The target was a FeoA-like domain from a Chloroflexota protein, part of a family associated with ferrous iron transport. The site lay where two helical stretches met neighboring strands and loops, a surface mixing arginines with nonpolar side chains and exposed backbone.

Target sequence: MTLLNAPQDTWLKVIALEGGRNLRARLTQYGLFEGDSVRVVRAAPLRGPLIIEVNGREIALGRRVADKIVVEAKDATGADRPTQ

The binder was an antibody Fv, numbered sequentially along each chain. Residues marked VH or VL belong to it, and all others to the target.

Starting design: VH: EVQLVESGGGLVQPGGSLRLSCAASEITFGDHYYRWVRQAPGKGLEWVSDIEVLGETSYADSVKGRFSISRDNSKNTMYLQMSDLRAEDTAVYYCARSDLDDPWIMGVWGQGTTVTVSS VL: DIQMTQSPASLSASVGDRVTISCQASQDNKLFFNWYQHKPGRAPKLLIFDDDKLATGVPSRFSGSGSGTHFTLTISSLQPEDIATYYCLQDNIYSATFGGGTKVEIK

Computed backbone of the complex, before any changes:
Amino acid sequence: MTLLNAPQDTWLKVIALEGGRNLRARLTQYGLFEGDSVRVVRAAPLRGPLIIEVNGREIALGRRVADKIVVEAKDATGADRPTQ
Amino acid sequence: EVQLVESGGGLVQPGGSLRLSCAASEITFGDHYYRWVRQAPGKGLEWVSDIEVLGETSYADSVKGRFSISRDNSKNTMYLQMSDLRAEDTAVYYCARSDLDDPWIMGVWGQGTTVTVSS
Amino acid sequence: DIQMTQSPASLSASVGDRVTISCQASQDNKLFFNWYQHKPGRAPKLLIFDDDKLATGVPSRFSGSGSGTHFTLTISSLQPEDIATYYCLQDNIYSATFGGGTKVEIK
């Protein structure tokens, strides 16, 4: 699933970034990498941005970028929890 | 079509203050990254300041401590409060909107407002 | 901070000429370059984003290319309406610097 379609308030693991060099470069500026734990805090209405938590801080992502971030659920049991 | 309209420019003496406004014509104003870019007479474009969706601000070194960017999402308006103005702040000031997907891709610009700092 | 060196500072060419403008970054941030057109008394206009992608409504005679720290804007056949100053900008969300600009005129 992508971060755009992921459930809110659920810790997810970033498993792929599907936008090529451009996407990777921009996400590096935000400090978001493959293997990071992320959580969708909220989605703005009317197709607005996603507010996500990563590495103890909130960032806003555009929906086109979020749809290129491939994630998987971290839990049910035995999955890594985020350190925070 | 989104339109940005700057206002508040004028003539001001050195050391004076001025507040610029940038009004947007869209109801999704709060969902975007906004910027001020200026051009002094005979000079190139210079980035001045940014304000992010979540309210984080950034400033060029030349204006740090003197300028303050803010936004009022209920009024679809961004502001630039300028203080301790100097002759080198004389410029046309543009507001611009960036997409969160491409923060440095300024696809929507205002027509500019002129600030003149002169004795 | 990144320094952006743009060359030439000005050029004069005939209608139909191929025009090339260079931009050099002082370091490779592994980010893309954008190009803007600015005519006096008008708002700046995005031409090229992400090194080589044409912005909506920009004529196909404009193209961008390059890699690393060296990038170019090309106008394949200069037209009278292309009289403007052209600026590069490296895609950086916290510290932006425009190139010094290239003023393009018709002979």

All structures and binding outcomes were computed, and none was measured. The starting Fv, which served as the first working design, could not be placed reliably on the target.

The predicted effect of VH Leu54→Phe + VL Asp50→Pro on binding was negative. Neither this variant nor its parent had a dependable pose, so no contacts could explain the drop.

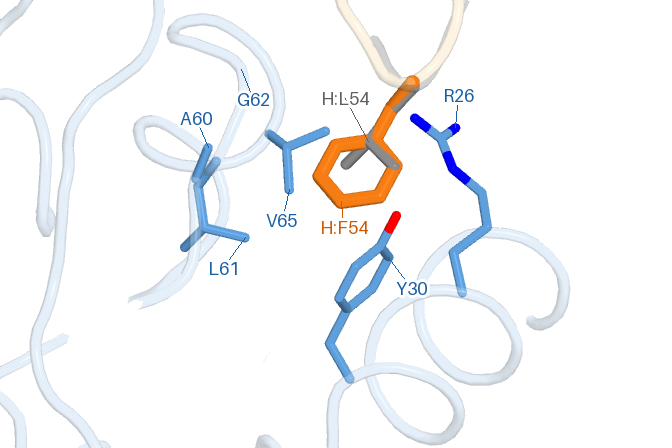
VH Leu54→Phe near target Tyr30, Ala60 and Leu61, with the old binder laid onto the new pose (old side chain gray, new orange, target blue). Each close-up shows one of several predicted models, with close polar atoms joined by dashes; a bond that most other predictions lack is treated as absent in the text.

VH Asp31→Tyr + VH Leu100→Ile seemed to enhance predicted affinity, and this became the working design. A defined interface appeared. In CDR-H1, VH Tyr31 lay against Ala44, Gly48 and Pro49 and hydrogen-bonded to the Pro45 backbone, while VH Ile100 in CDR-H3 covered Ala60, Leu61 and Gly62. A flat ring plausibly suited the proline-rich patch better than a carboxylate, though the two mutations were not separated here.

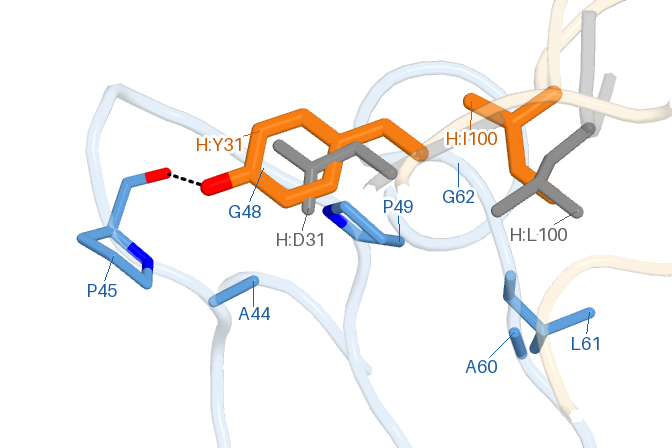
VH Asp31→Tyr and VH Leu100→Ile with target Ala44, Pro45, Gly48, Pro49 and Ala60 to Gly62.

The computed verdict on VL Leu31→Met was essentially unchanged binding. Both side chains rested on Gln29 from CDR-L1, and the working design kept its leucine.

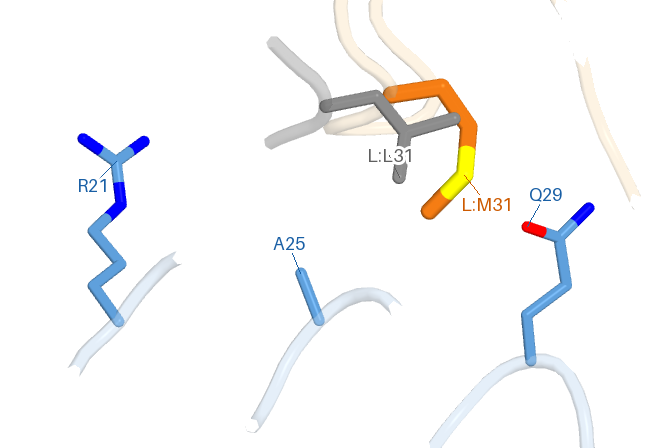
VL Leu31→Met beside target Arg21, Ala25 and Gln29.

In the VH Glu52→Tyr + VL Leu31→Ser variant, modelled recognition of the target about equalled that of the working design, which was retained. VH position 52 made no consistent contact with either side chain. The small serine only grazed Gln29, suggesting that the leucine's packing there had been worth little.

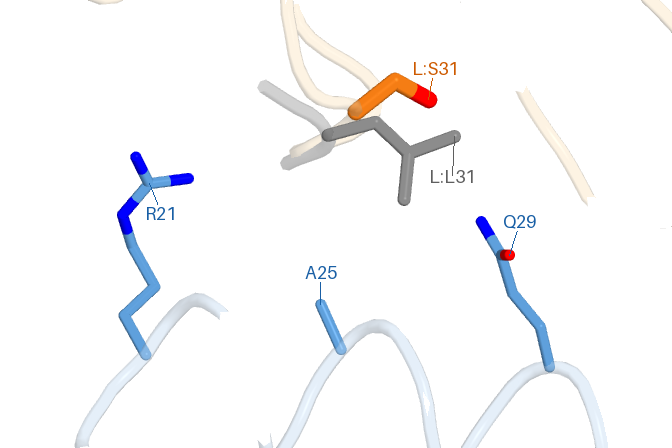
VL Leu31→Ser beside target Arg21, Ala25 and Gln29.

Within the binder, VH Tyr31→Pro + VL Tyr94→Gln sharply decreased predicted affinity, and no reliable pose remained. VH Tyr31 had gripped the patch around Pro49, and VL Tyr94 in CDR-L3 had hydrogen-bonded to the Gln29 backbone. Losing either could have been responsible, as could proline's constraint on the loop.

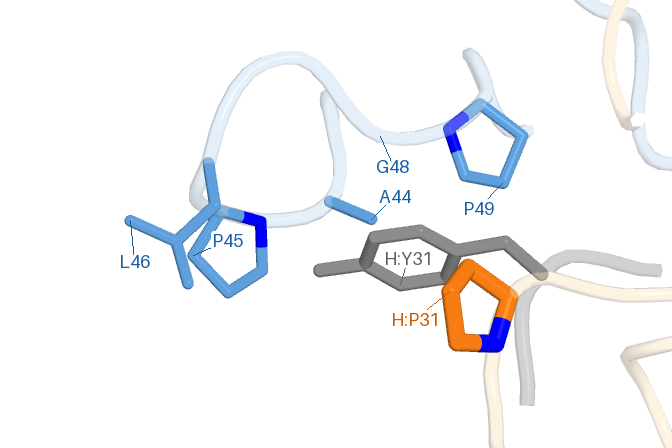
VH Tyr31→Pro with target Ala44, Pro45, Leu46, Gly48 and Pro49.

The modelled effect of VH Pro103→Ala was neutral, and it was not adopted. Both residues only brushed Arg26, and CDR-H3 apparently did not need proline's rigidity at this point.

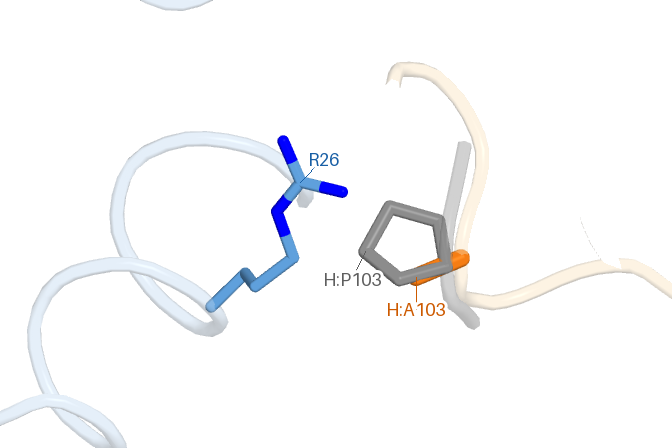
VH Pro103→Ala near target Arg26.

VH Leu54→Tyr + VH Asp102→Ile seemed to diminish predicted affinity greatly, leaving no trustworthy pose. VH Leu54 in CDR-H2 had sat on the strand residues Ile51, Glu58 and Ile59, and VH Asp102 had formed a salt bridge with Arg64. Isoleucine could not replace that charge pair, and tyrosine may have fitted the strands poorly, but their shares of the loss were unknown.

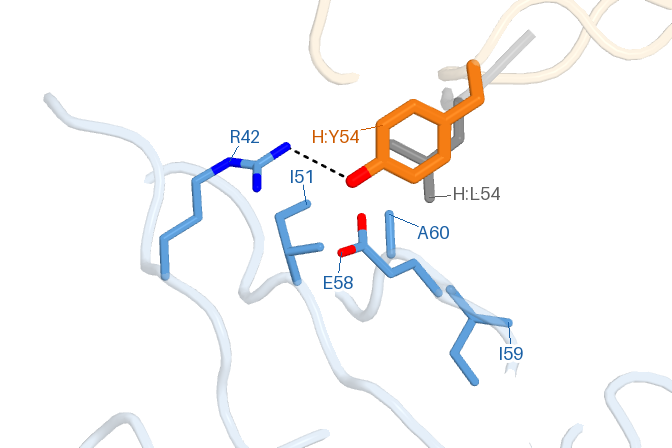
VH Leu54→Tyr with target Ile51, Glu58, Ile59 and Ala60.

The computed verdict on VH Leu54→Phe + VH Asp101→Trp was much reduced binding, again without a settled pose. VH Asp101 had nestled against Gly62, Arg64 and Val65 and hydrogen-bonded to the backbone of Arg63, Arg64 and Val65. These residues began a helix, where free backbone amides typically welcome a small carboxylate. Tryptophan could hardly have served that role, although the accompanying ring at VH position 54 may also have hurt.

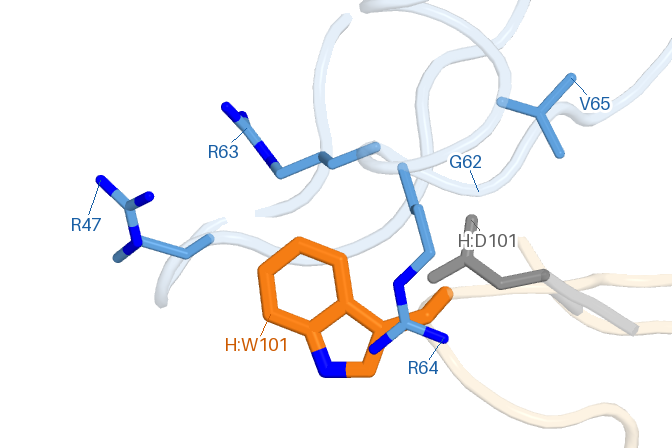
VH Asp101→Trp with target Gly62, Arg63, Arg64 and Val65.

In the VH Pro103→Tyr + VL Leu31→Ile variant, predicted recognition improved, and both mutations entered the working design. Their own contacts did not explain this: VH Tyr103 had no persistent partner, and VL Ile31 only skimmed Asn22, Ala25 and Gln29. Elsewhere, VH Trp104 gained packing against Leu23 and Val65, and VH Tyr31 against Pro45. VH Ile100 left Ala60, and VH Asp101 lost its packing on Arg64 and its bond to the Val65 backbone. A small reseating that favored the tryptophan was one plausible cause.

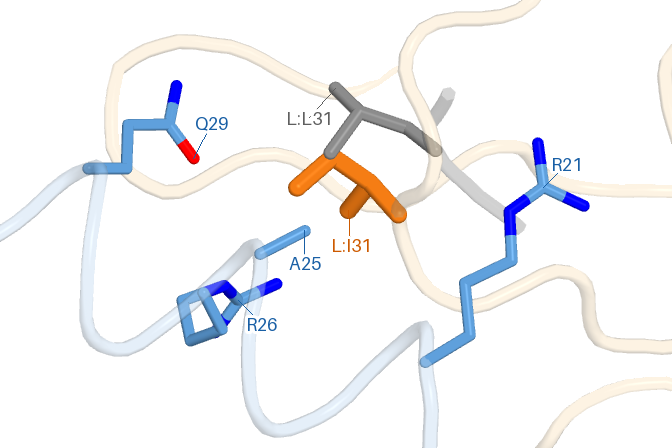
VL Leu31→Ile with target Arg21, Ala25, Arg26 and Gln29.

The single change VH Tyr31→Leu decreased expected affinity. Leucine still reached Gly48 and Pro49, but gave up Ala44, Pro45 and the backbone hydrogen bond. VL Lys30 also slipped off Arg21, and new packing of VH Thr28 on Leu46 and VL Ile31 on Gln29 did not compensate. Hydrophobicity alone therefore seemed insufficient, with tyrosine's reach and hydroxyl the likely advantages.

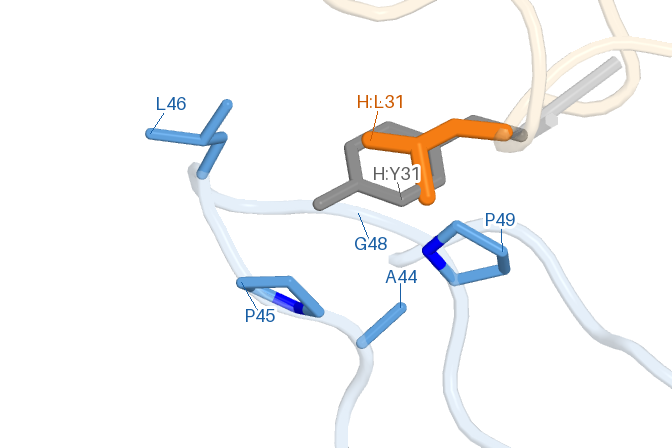
VH Tyr31→Leu with target Ala44, Pro45, Leu46, Gly48 and Pro49.

The predicted effect of VH Tyr31→Val + VL Lys30→Glu was strongly negative. Like leucine, valine kept only Gly48 and Pro49. VL Lys30 had lain against Arg21, but the glutamate, despite its complementary charge, merely grazed Gln29. The light chain's contacts shifted: Arg21 traded its salt bridge with VL Asp28 for one with VL Asp51, VL Asp50 met Asn22, and VL Phe32 lost Leu23. Either mutation could have contributed.

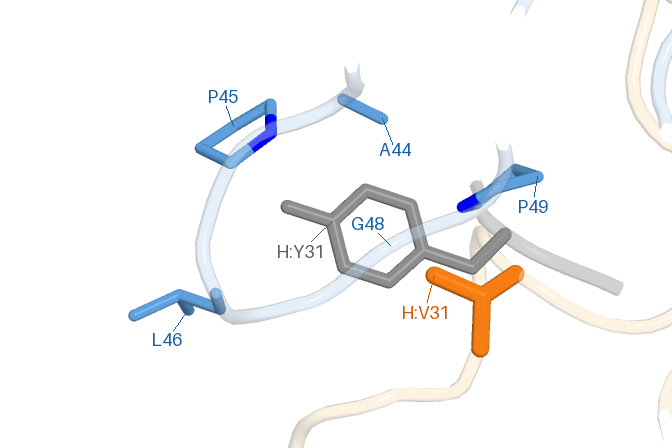
VH Tyr31→Val with target Ala44, Pro45, Leu46, Gly48 and Pro49.

VH Asp101→Ala + VL Tyr94→Phe appeared to weaken modelled affinity severely, and the pose became unreliable. Each removed a polar group from a residue that had bonded to target backbone, VH Asp101 at Arg63 and Arg64, and VL Tyr94 at Gln29. Since neither added bulk, lost hydrogen bonding was a likelier cause than crowding, though which site mattered more stayed open.

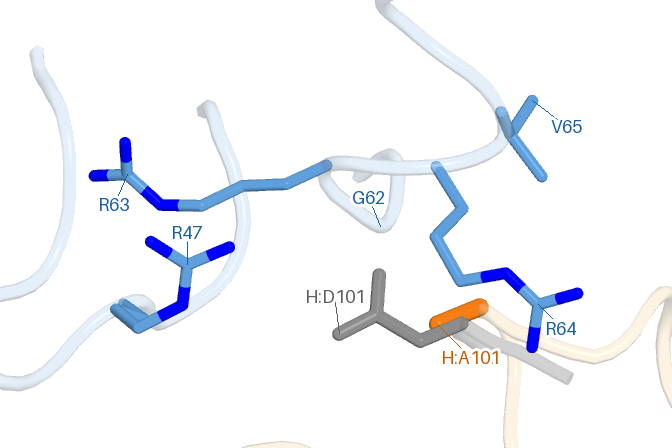
VH Asp101→Ala with target Gly62, Arg63, Arg64 and Val65.

The verdict on VH Ile100→Leu was about the same predicted binding, so isoleucine stayed. Leucine exchanged contacts with Pro49 and Gly62 for one with Ala60. This tolerance of the original residue suggested that VH Tyr31 had supplied most of their earlier joint gain, although the background had since changed.

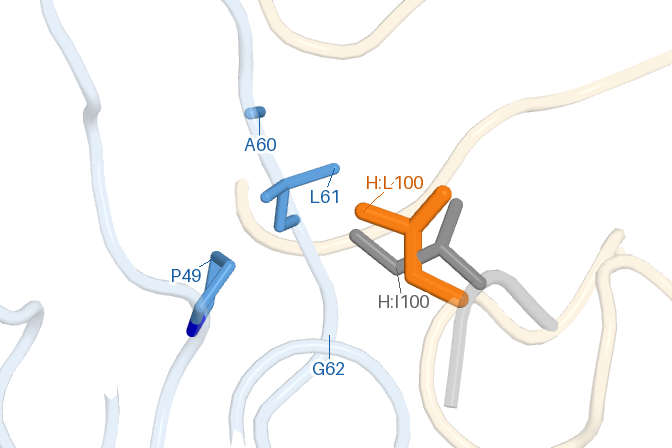
VH Ile100→Leu with target Pro49, Ala60, Leu61 and Gly62.

In the VH Ile100→Pro variant, computed recognition was poorer than in the working design. Proline lost Pro49 and made only glancing contact with Gly62 and Val65, and a new salt bridge between VH Glu56 and Arg57 did not make up the difference. The position probably needed a projecting aliphatic side chain, or a backbone shape that proline disallowed.

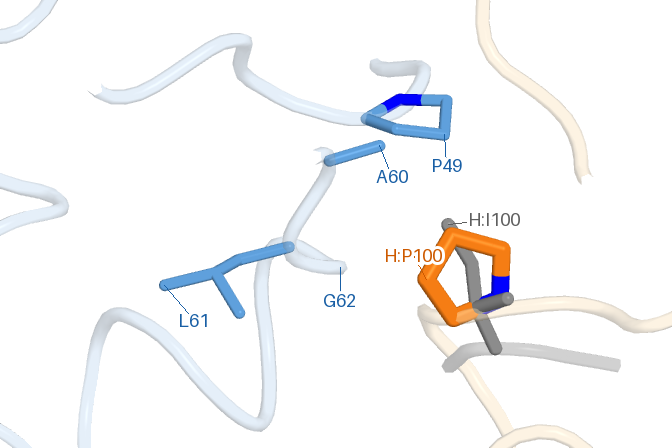
VH Ile100→Pro with target Pro49, Ala60, Leu61 and Gly62.

VH Leu54→Met + VL Ile31→Val did not appreciably alter expected affinity and was not carried forward. Methionine lay across Ile51, Ile59 and Ala60, where leucine had covered Glu58 and Ile59, so a flexible nonpolar chain seemed acceptable on the strands. Valine remained peripheral, brushing Asn22 and Gln29. VH Asp101 regained packing on Arg64, while VL Lys30 came close to the like charge of Arg21.

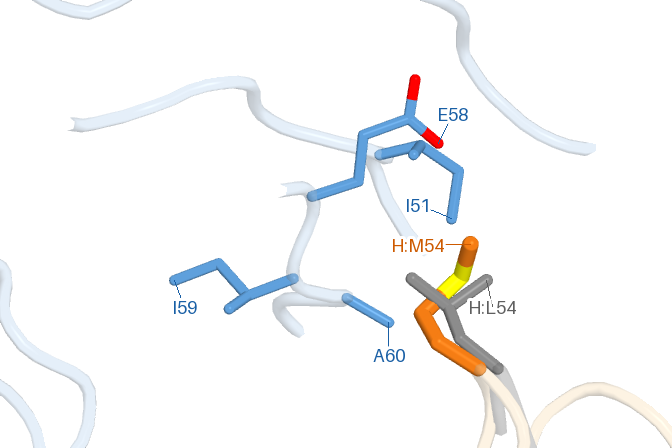
VH Leu54→Met with target Ile51, Glu58, Ile59 and Ala60.

The modelled effect of VH Tyr33→Asp was positive, and it joined the working design. The CDR-H1 tyrosine had hydrogen-bonded to Tyr30, whereas aspartate scarcely reached it, so direct contacts did not explain the gain. Less bulk, or extra negative charge facing an arginine-rich site, may have helped.

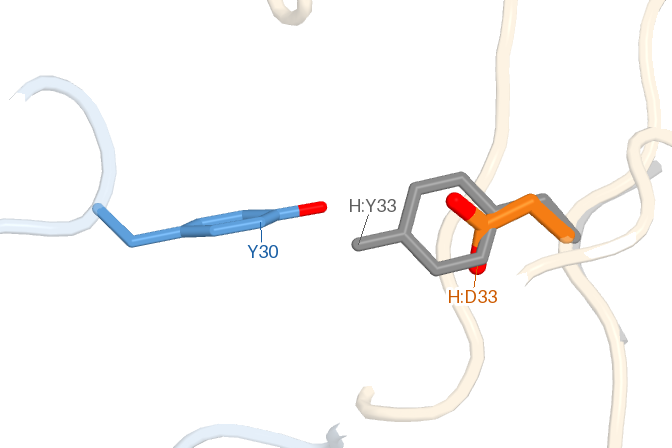
VH Tyr33→Asp beside target Tyr30.

The best design overall thus carried VH Asp31→Tyr + VH Tyr33→Asp + VH Leu100→Ile + VH Pro103→Tyr + VL Leu31→Ile. Its predicted binding was far better than that of the start, although confidence in its interface was only moderate.

Final design: VH: EVQLVESGGGLVQPGGSLRLSCAASEITFGYHDYRWVRQAPGKGLEWVSDIEVLGETSYADSVKGRFSISRDNSKNTMYLQMSDLRAEDTAVYYCARSDIDDYWIMGVWGQGTTVTVSS VL: DIQMTQSPASLSASVGDRVTISCQASQDNKIFFNWYQHKPGRAPKLLIFDDDKLATGVPSRFSGSGSGTHFTLTISSLQPEDIATYYCLQDNIYSATFGGGTKVEIK

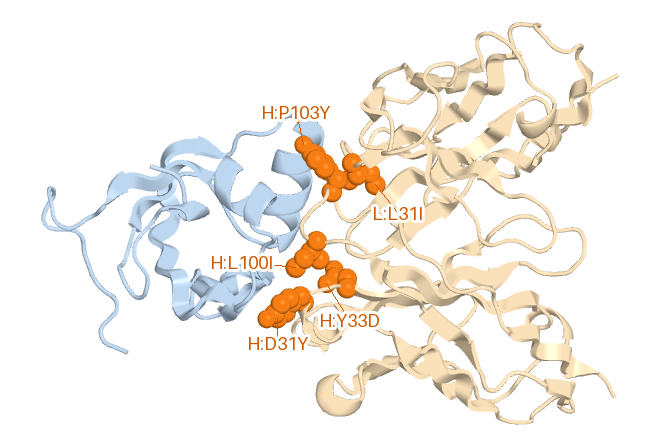
The whole final complex, with the target pale blue, the binder pale orange and side chains differing from the start as orange spheres.

The predictions favored tyrosine at VH 31, spanning the Ala44 to Pro49 patch and bonding to the Pro45 backbone. They favored isoleucine or leucine at VH 100, leucine or methionine on the strands at VH 54, and aspartate over tyrosine at VH 33. VH Asp101 at the start of the Arg63 helix, VH Asp102 paired with Arg64, and VL Tyr94 at the Gln29 backbone all looked worth keeping, though none was changed alone.

Positions never mutated carried much of the remaining modelled interface. VH Trp104 packed against Leu23, Arg26, Tyr30 and Val65 and hydrogen-bonded to Tyr30, with VL Phe32 and VL Ile93 adding nonpolar cover on the same helical face. VL Asp28 paired with Arg21, and VL Asp51 bonded to Asn22. VL 31 and VH 103 accepted varied side chains, and VH Arg35 remained an untested like charge near Arg26.

The predictions argued most directly against leucine at VH 31 and proline at VH 100. On evidence from paired mutations only, they also disfavored valine or proline at VH 31, aromatic rings at VH 54, glutamate at VL 30, and removal of the polar groups that met Arg64 and the target's backbone.